The starting design was a 68-residue helical minibinder that laid its second and third helices against a largely helical face of its target, an HPt domain-containing protein from Dyadobacter. All structures and binding effects described here were computed, and none was measured in an experiment.

Target sequence: MYPAMNNSHDETSLIDFAYLQEITGGDAELKSELISMFESETVIQLDSIRTNCKAGDLDMLKQSIHKYRSSLFSVGLLNTAAKYKEIESALKRNETVPDLAIQLADLELESNAGLEILKSDQ

Starting binder sequence: QEAEELKELIAKILKEAKQSADASPDFQVMLDSVEKKAKKATSLEEFKALYEQLEAVIEPMVYFYLSQ

Backbone model:
């Protein structure tokens, strides 16, 4: 398990490029495909997370967070994925997440920042 | 000879990994990429690189998803 990391939007620390290099084997085509899949999932799942958080639909929120964690992990946004995992775990335990909407909004910004870095690194 | 043994090991790991990862499209894309390259590879160096890639894909993904 990766340790908890800072909550900054520092673009140089958001993506574990060594991990991404390892899982793609240096294959630019595979990397591009994973980034494309991540862009699509970012549109879908961040909208779902926002909507279900506002609606109080915690079951659908957990499902969307779970799917999005996989996508974040697959492009090397490992710390962002871990932060979503902590929220998902608390929801699974029926615990109240302090400032849930604020935490999810911050993670949405972090996720979009990571996507822009990935797109520009191509 | 060593190349063939490593190729067979990679094929076995891929088979097992695909059984455990059927529901994850990004995981399937990664495994399919390794599988496609393994069919084209002929040298020990190529198979060693593919094995390292395969380990990198499987180890942390299994750790994250199975530990939930």
């Amino acid at each position: 398990m990766y340790p908890a990391m800072n909550n900054s939007h520092d673009e140089t620390s958001l993506i574990d490029f060594a991990y991404l290099q390892e899982i793609t084997g240096g294959d630019a085509e595979l990397k591009s495909e994973l980034i494309s899949m991540f862009e699509s999932e970012t549109v879908i799942q961040l909208d779902s997370i926002r909507t279900n958080c506002k609606a109080g639909d915690l079951d659908m929120l957990k499902q969307s967070i779970h799917k999005y964690r996989s996508s974040l992990f697959s492009v090397g946004l490992l710390n962002t994925a871990a932060k979503y995992k902590e929220i998902e775990s608390a929801l699974k335990r029926n615990e109240t997440v302090p400032d849930l909407a604020i935490q999810l909004a911050d993670l949405e910004l972090e996720s979009n920042a990571g996507l822009e870095i990935l797109k520009s690194d191509q | 000879q060593e190349a063939e043994e490593l190729k067979e090991l990679i094929a076995k790991i891929l088979k097992e990994a695909k059984q455990s990862a059927d529901a994850s499209p990004d995981f399937q894309v990664m495994l399919d990429s390794v599988e496609k390259k393994a069919k084209k590879a002929t040298s020990l160096e190529e198979f060693k690189a593919l094995y390292e890639q395969l380990e990198a894909v499987i180890e942390p993904m299994v750790y994250f998803y199975l530990s939930q």

On binder helix 2, D26 hydrogen-bonded to target S70 and S74, V29, M30 and S33 covered a patch including target I23, L30, L34 and M37, and K37 formed a salt bridge with target D27. On helix 3, Q53, A56 and V57 gathered around target I23, P60 and F64 rested against target F73, and Y65 hydrogen-bonded to target S70.

## Mutant 1: V57W+F64M

Grafting V57W+F64M onto the starting design loosened its predicted grip on the target. In helix 3, V57 had leaned on target I23 and F64 on target F73. The mutant could not be placed reliably, so its contacts were unknown. Tryptophan may have been too bulky, or methionine a poor substitute for a ring. The starting design remained the running best.

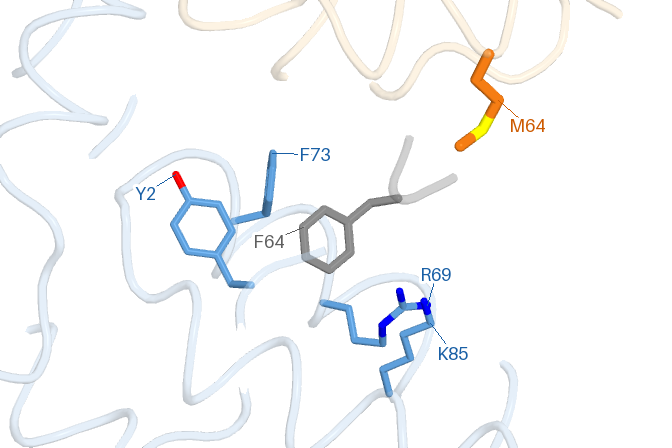
F64M overlaid on the earlier pose near target Y2, R69, F73 and K85, with the old side chain gray, the new one orange and target residues blue. The close-ups each come from a single predicted structure, whose polar contacts are dashed; a bond that most other predictions lack is treated as absent in the text.

## Mutant 2: P60Y+M61L

With P60Y+M61L in place, predicted binding fell sharply. In helix 3, P60 had touched target F73, while M61 had no lasting contact. No dependable pose emerged. A large tyrosine may not have fitted where compact proline sat, but the two effects could not be separated.

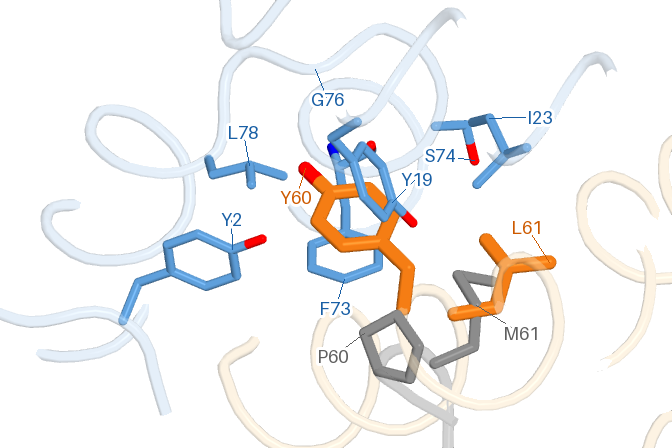
P60Y+M61L overlaid on the earlier pose near target Y19, I23, F73 and S74.

## Mutant 3: Q68E

The binder carrying Q68E was predicted to outperform the running best, and replaced it. At the binder's tail, Q68 had only grazed target H66, whereas E68 settled against it. A carboxylate can pair favorably with histidine, which perhaps outweighed repulsion from nearby target E88.

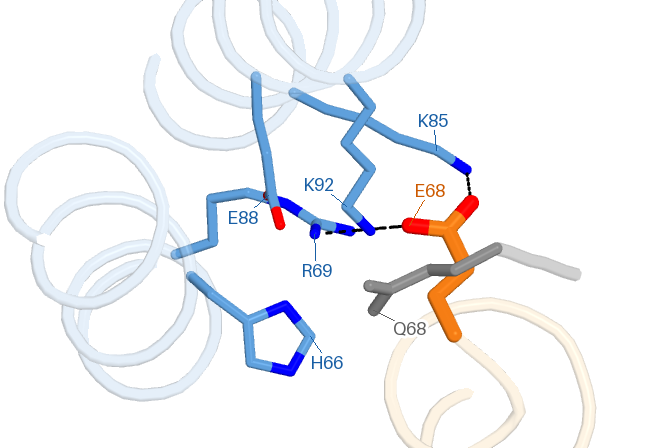
Q68E with target H66, R69, K85, E88 and K92.

## Mutant 4: S24V

Adding S24V to the running best left its modelled grip about the same. This binder loop position just brushed target S70 as either serine or valine, so the added nonpolar surface apparently found little to cover. The mutation was dropped.

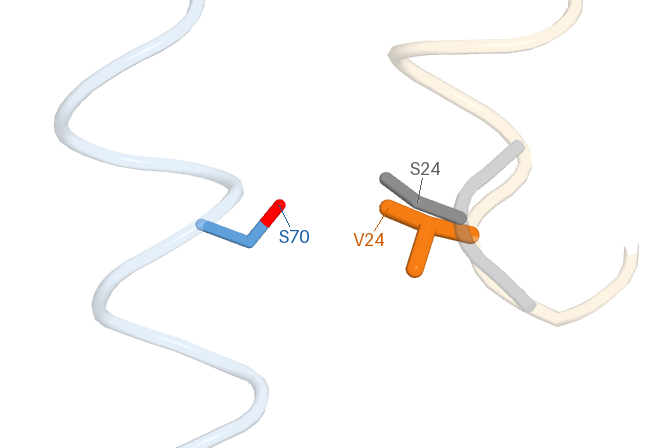
S24V beside target S70.

## Mutant 5: F64L+E68L

With F64L+E68L in place, computed binding dropped steeply. In the running best, F64 only skimmed target R69, while E68 lay against target H66. The mutant had no trustworthy pose. Losing the tail's glutamate was a plausible cause, though either leucine could have contributed.

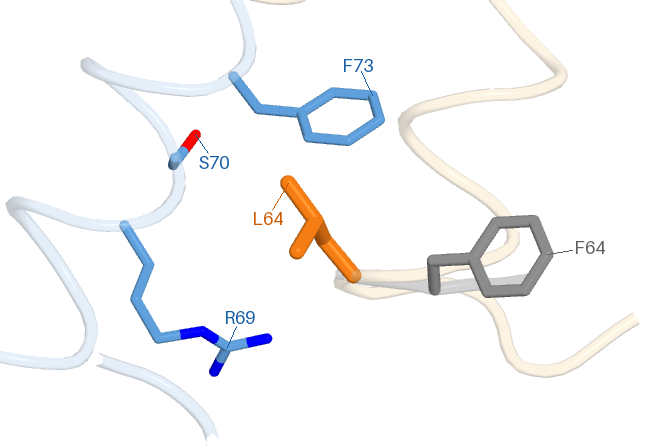
F64L overlaid on the earlier pose near target R69, S70 and F73.

## Mutant 6: D26Q+V57D

The binder carrying D26Q+V57D was predicted to fall far short of the running best. D26 had hydrogen-bonded to target S74, and V57 had rested on target I23. The new contacts were uncertain, but burying a charge against isoleucine is generally costly, which made V57D a suspect.

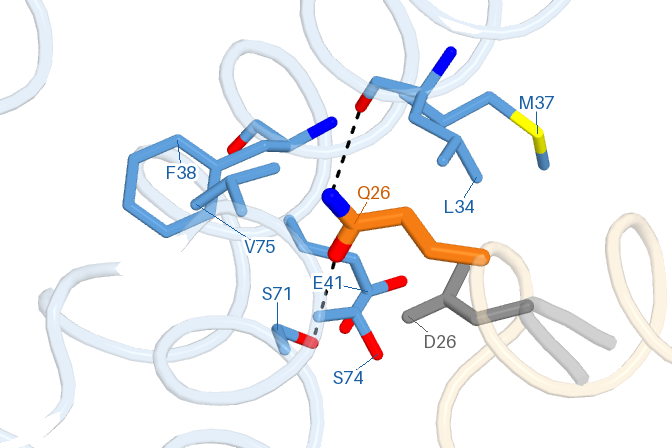
D26Q with target M37, F38, E41, S71 and S74.

## Mutant 7: D26Q+Q53S

Grafting D26Q+Q53S onto the running best left its predicted grip essentially unchanged, and neither was kept. Q26 reached target M37 and S71 and moved its hydrogen bond from target S74 to S70. The shorter S53 gave up contacts with target I23, T24 and G25 for a bond to the backbone of target E22, and the backbone of binder A56 bonded to target Y19. Gains and losses may have cancelled. Tolerance of D26Q here pointed further toward V57D as the previous mutant's problem.

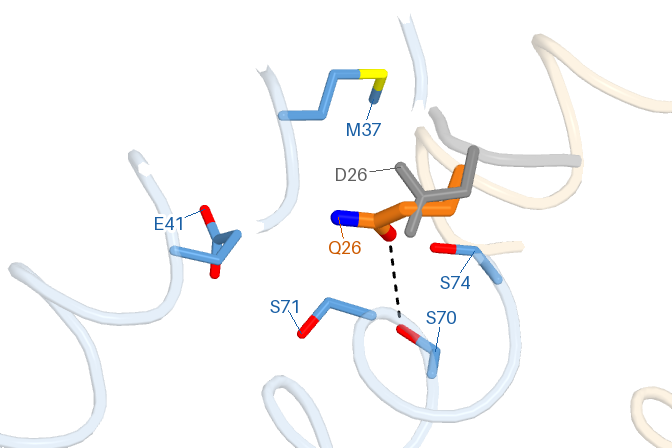
D26Q with target M37, E41, S70, S71 and S74.

## Mutant 8: F27N

With F27N in place, predicted binding fell a long way. F27, in helix 2, had made only glancing contact with target S70, and the mutant's placement was unreliable, so contacts did not explain the loss. The ring may have supported the binder's own fold, and asparagine is also a poor helix former.

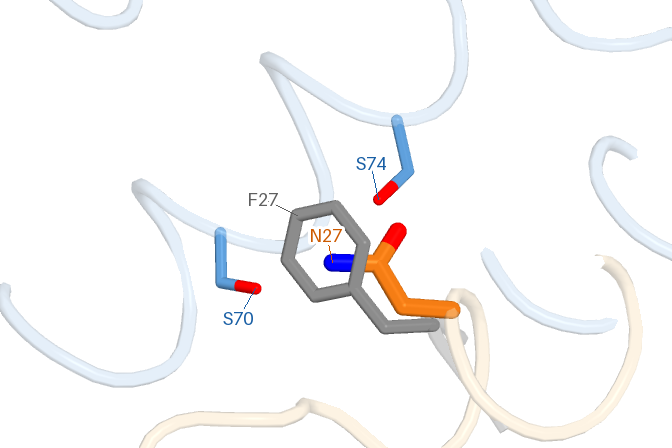
F27N overlaid on the earlier pose near target S70 and S74.

## Mutant 9: D26F+Y63E

The binder carrying D26F+Y63E far outperformed the running best in predicted binding, and both mutations were carried forward. F26 traded a hydrogen bond to target S74 for broad packing against target M37, F38, E41, S71 and S74. In helix 3, where Y63 had lacked a steady partner, E63 formed a salt bridge with target K85. Binder F27 also closed onto target S70, while P60 eased off target Y19. Filling a partly hydrophobic pocket and pairing charges could both have helped.

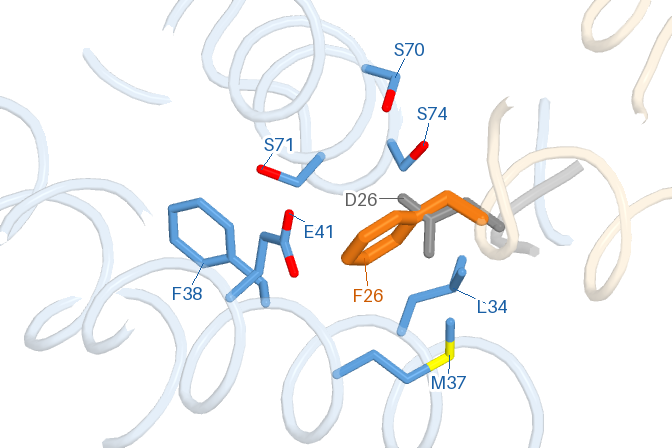
D26F with target M37, F38, E41, S71 and S74.

## Mutant 10: Q53K+E68Y

Adding Q53K+E68Y to the running best greatly loosened its modelled grip. K53 stayed against target I23, T24 and G25 but lost glutamine's hydrogen bonds to the backbone there. Y68 lay against target K92, giving up glutamate's salt bridge to it and the contact with target H66. Binder E63 also lost its bridge to target K85, and K37 its packing on target D27. The combined polar losses probably explained the drop.

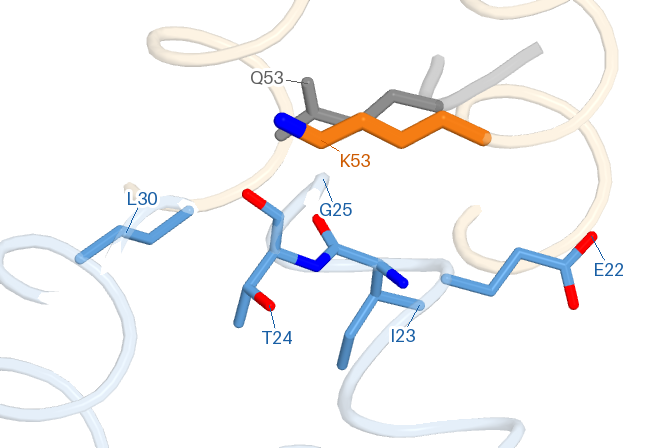
Q53K with target E22, I23, T24, G25 and L30.

## Mutant 11: F26W+E63L

With F26W+E63L in place, computed binding fell. W26 kept all of phenylalanine's partners and added target L34 and S70, but binder F27 came away from that serine. L63 lost the salt bridge to target K85 and found no replacement. Either crowding by tryptophan or the missing charge could have outweighed the extra contacts.

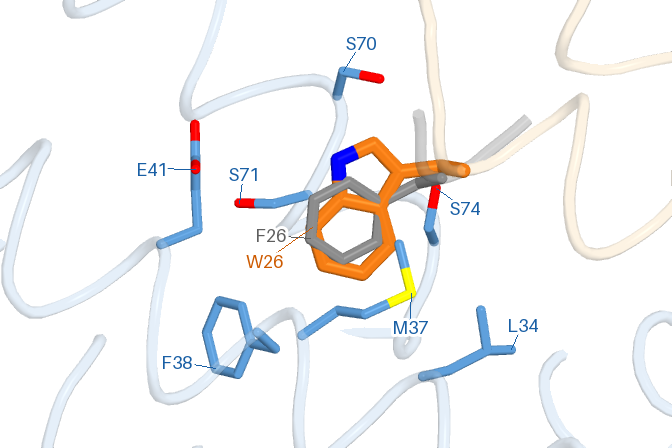
F26W with target L34, M37, F38, E41 and S70.

## Mutant 12: F26H

The binder carrying F26H was predicted to underperform the running best. H26 retained target M37, E41, S71 and S74 but lost F38, and binder F27 slipped off target S70. The smaller, more polar ring seemed less suited to the pocket's hydrophobic part.

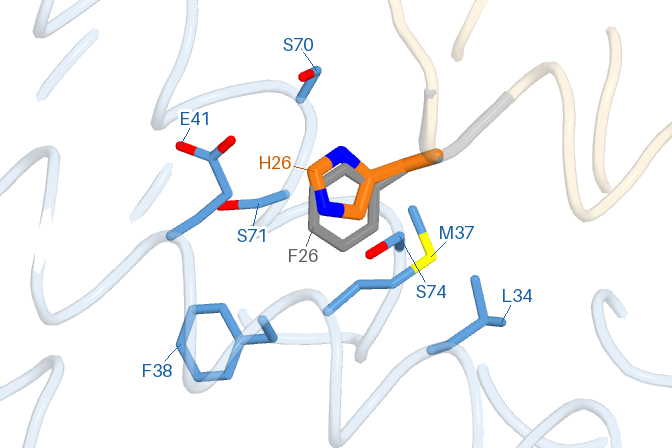
F26H with target M37, F38, E41, S71 and S74.

## Mutant 13: F26Y+S33F

Grafting F26Y+S33F onto the running best weakened its predicted grip. Y26 hydrogen-bonded to the backbone of target M37 but lost packing on target F38 and E41. Farther along helix 2, F33 kept serine's contact with target L30 and spread onto target D27, against which binder K37 no longer packed. Binder S24 and F27 both lost their hold on target S70. The added bulk may have nudged the helix out of position.

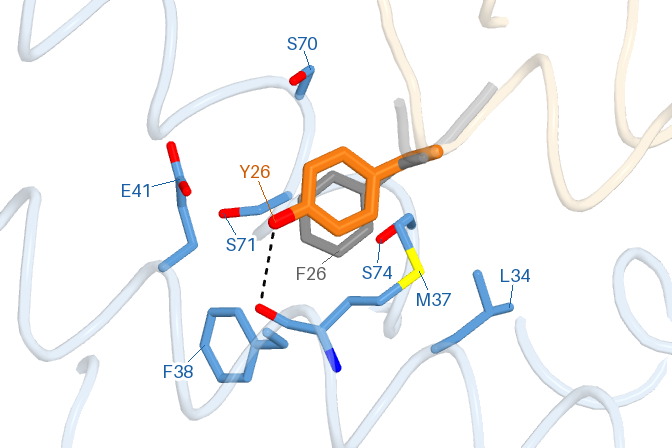
F26Y with target M37, F38, E41, S70 and S74.

## Mutant 14: F26Y

With F26Y alone in place, predicted binding stayed about level, and F26 was retained. Y26 packed against target M37, F38, S71 and S74 and hydrogen-bonded to the backbone of the first two, while binder F27 shifted from target S70 to F73. Tyrosine was thus tolerated, implicating S33F in the previous decline.

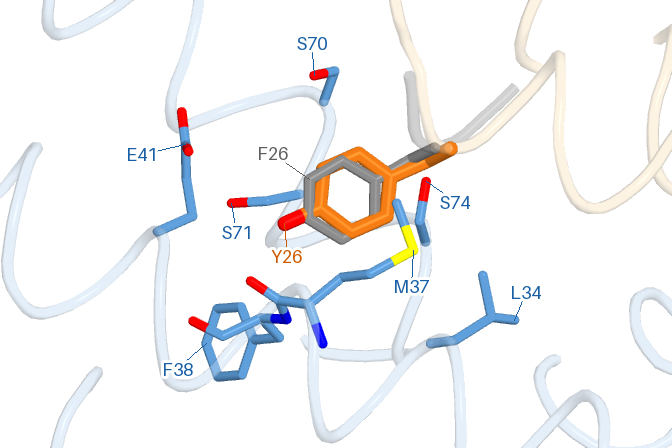
F26Y with target M37, F38, S71 and S74.

## Mutant 15: F26I

The binder carrying F26I trailed the running best in computed binding. I26 touched only target M37 and S71, losing F38, E41 and S74, and binder S24 and F27 let go of target S70. Hydrophobicity alone seemed insufficient, since a short, branched side chain lacks a ring's reach.

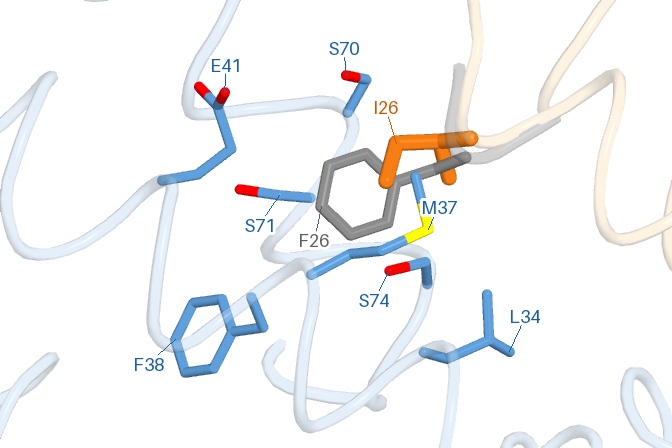
F26I with target M37, F38, E41, S71 and S74.

## Mutant 16: F26I+K37F

Adding F26I+K37F to the running best severely loosened its predicted grip. I26 again reached only target M37 and S71. F37 still touched target D27 but could not form lysine's salt bridge, and binder M30 lost target I23, although E63 gained a bridge to target R69. The larger drop than with F26I alone suggested that the charge at binder position 37 mattered.

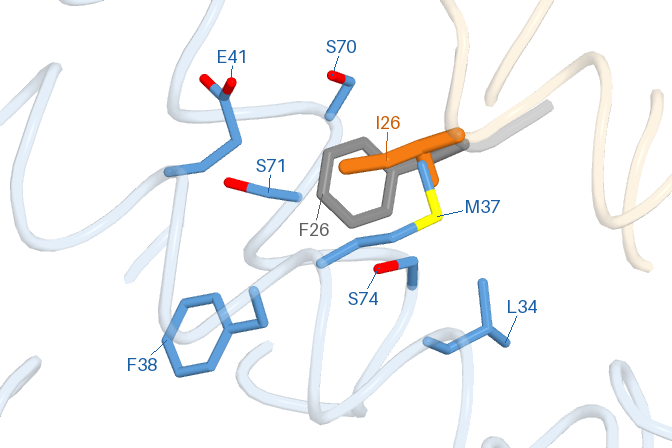
F26I with target L34, M37, F38 and S71.

## Mutant 17: Q53L

With Q53L in place, modelled binding held roughly steady, and the mutation was not kept. L53 touched only target G25, giving up the hydrogen bonds to the backbone of target I23 and T24. Binder P60 gained target Y19, but other contacts lapsed, including the bridge from E63 to target K85. The contacts did not explain why so much loss cost so little.

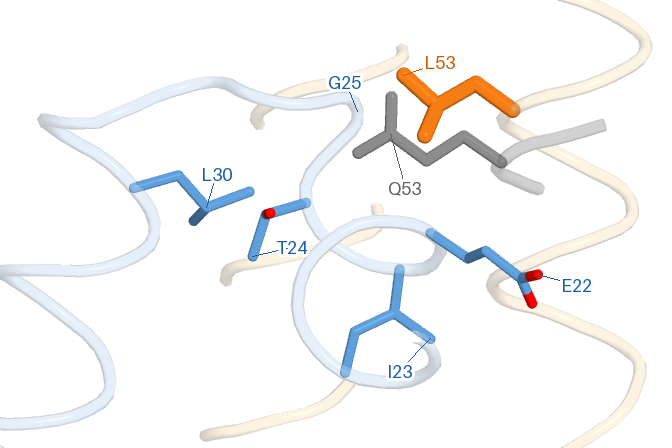
Q53L with target E22, I23, T24, G25 and L30.

## Mutant 18: P60A+F64L

The binder carrying P60A+F64L was predicted to outperform the running best, and took its place. A60 sat against target Y19, which P60 had only grazed. L64 kept target S70 and F73 while releasing H66 and R69. Binder F26 gained target L34, and F27 and E63 moved onto target F73, at the expense of the S24 and F27 contacts with target S70 and the bridge to target K85. Removing proline may have let helix 3 seat better, though neither mutation was tested alone. Leucine's acceptance at position 64 made E68L the likelier culprit in mutant 5, albeit in a different background.

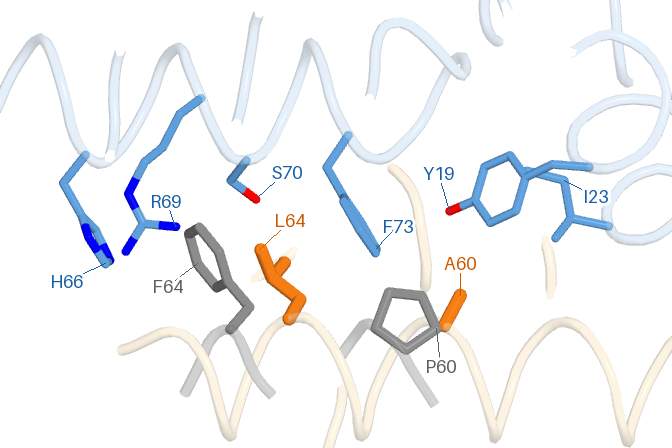
P60A+F64L with target Y19, I23, H66, R69, S70 and F73.

## Mutant 19: V29I+L64V

Grafting V29I+L64V onto the running best loosened its computed grip. In helix 2, I29 added target L30 and L34 to valine's contacts with target E33 and M37. V64 kept target F73 but lost S70, and binder F27 came off target F73. Isoleucine may have crowded its patch, or valine may have been too short and too poor a helix former at position 64.

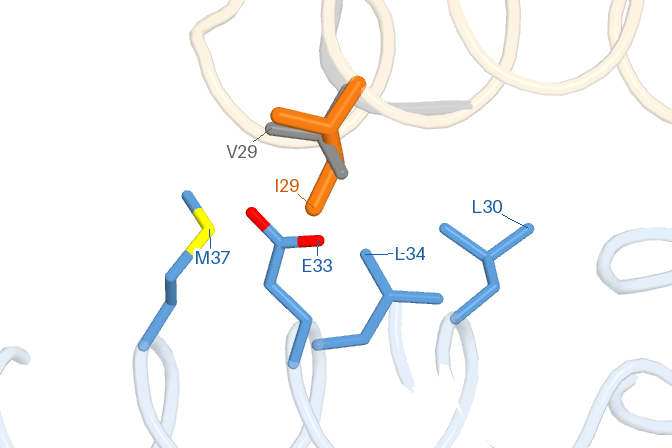
V29I with target L30, E33, L34 and M37.

## The final design and what the target favored

The overall best was mutant 18, carrying D26F+P60A+Y63E+F64L+Q68E. It was predicted to bind far better than the starting design, with a confidently modelled interface.

Final binder sequence: QEAEELKELIAKILKEAKQSADASPFFQVMLDSVEKKAKKATSLEEFKALYEQLEAVIEAMVELYLSE

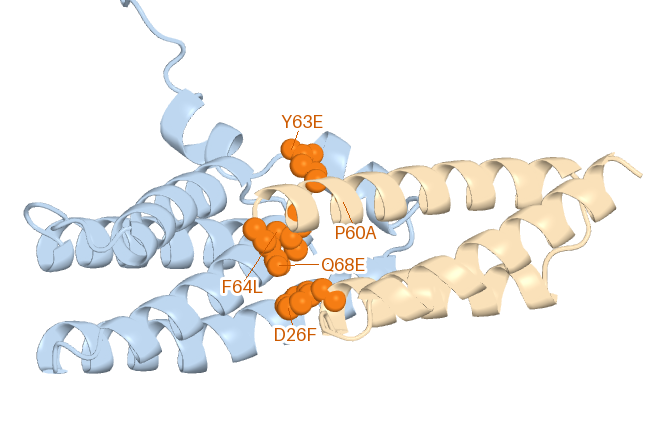
The whole final complex, with the target pale blue, the binder pale orange and side chains that differ from the start as orange spheres.

On binder helix 2, the predictions favored a six-membered aromatic ring at position 26, phenylalanine or tyrosine, reaching target F38 in the pocket lined by M37, S71 and S74. Around it, binder F27 met target F73, V29 and M30 covered the hydrophobic patch of target I23, L34 and M37, a small S33 sat by target L30, and a positive K37 paired with target D27.

On helix 3 and the tail, they favored modest nonpolar side chains, with V57 on target I23, A60 on target Y19 and L64 on target F73, followed by a glutamate at 68 that hydrogen-bonded to target H66. Binder S67 also bonded to target R69. Q53 bonded to the target backbone but was replaceable by leucine, and E63 ended up against target F73 without its earlier salt bridge.

The predictions argued against histidine or isoleucine at binder position 26, asparagine at 27, and phenylalanine at 33 or 37. Less certainly, because these came only in unresolved pairs, they disfavored bulk or charge at 57, tyrosine at 60, lysine at 53, valine at 64 and hydrophobic replacements at 68. Overall, they favored matching each side chain's size and charge to its patch of the target over simply adding contacts.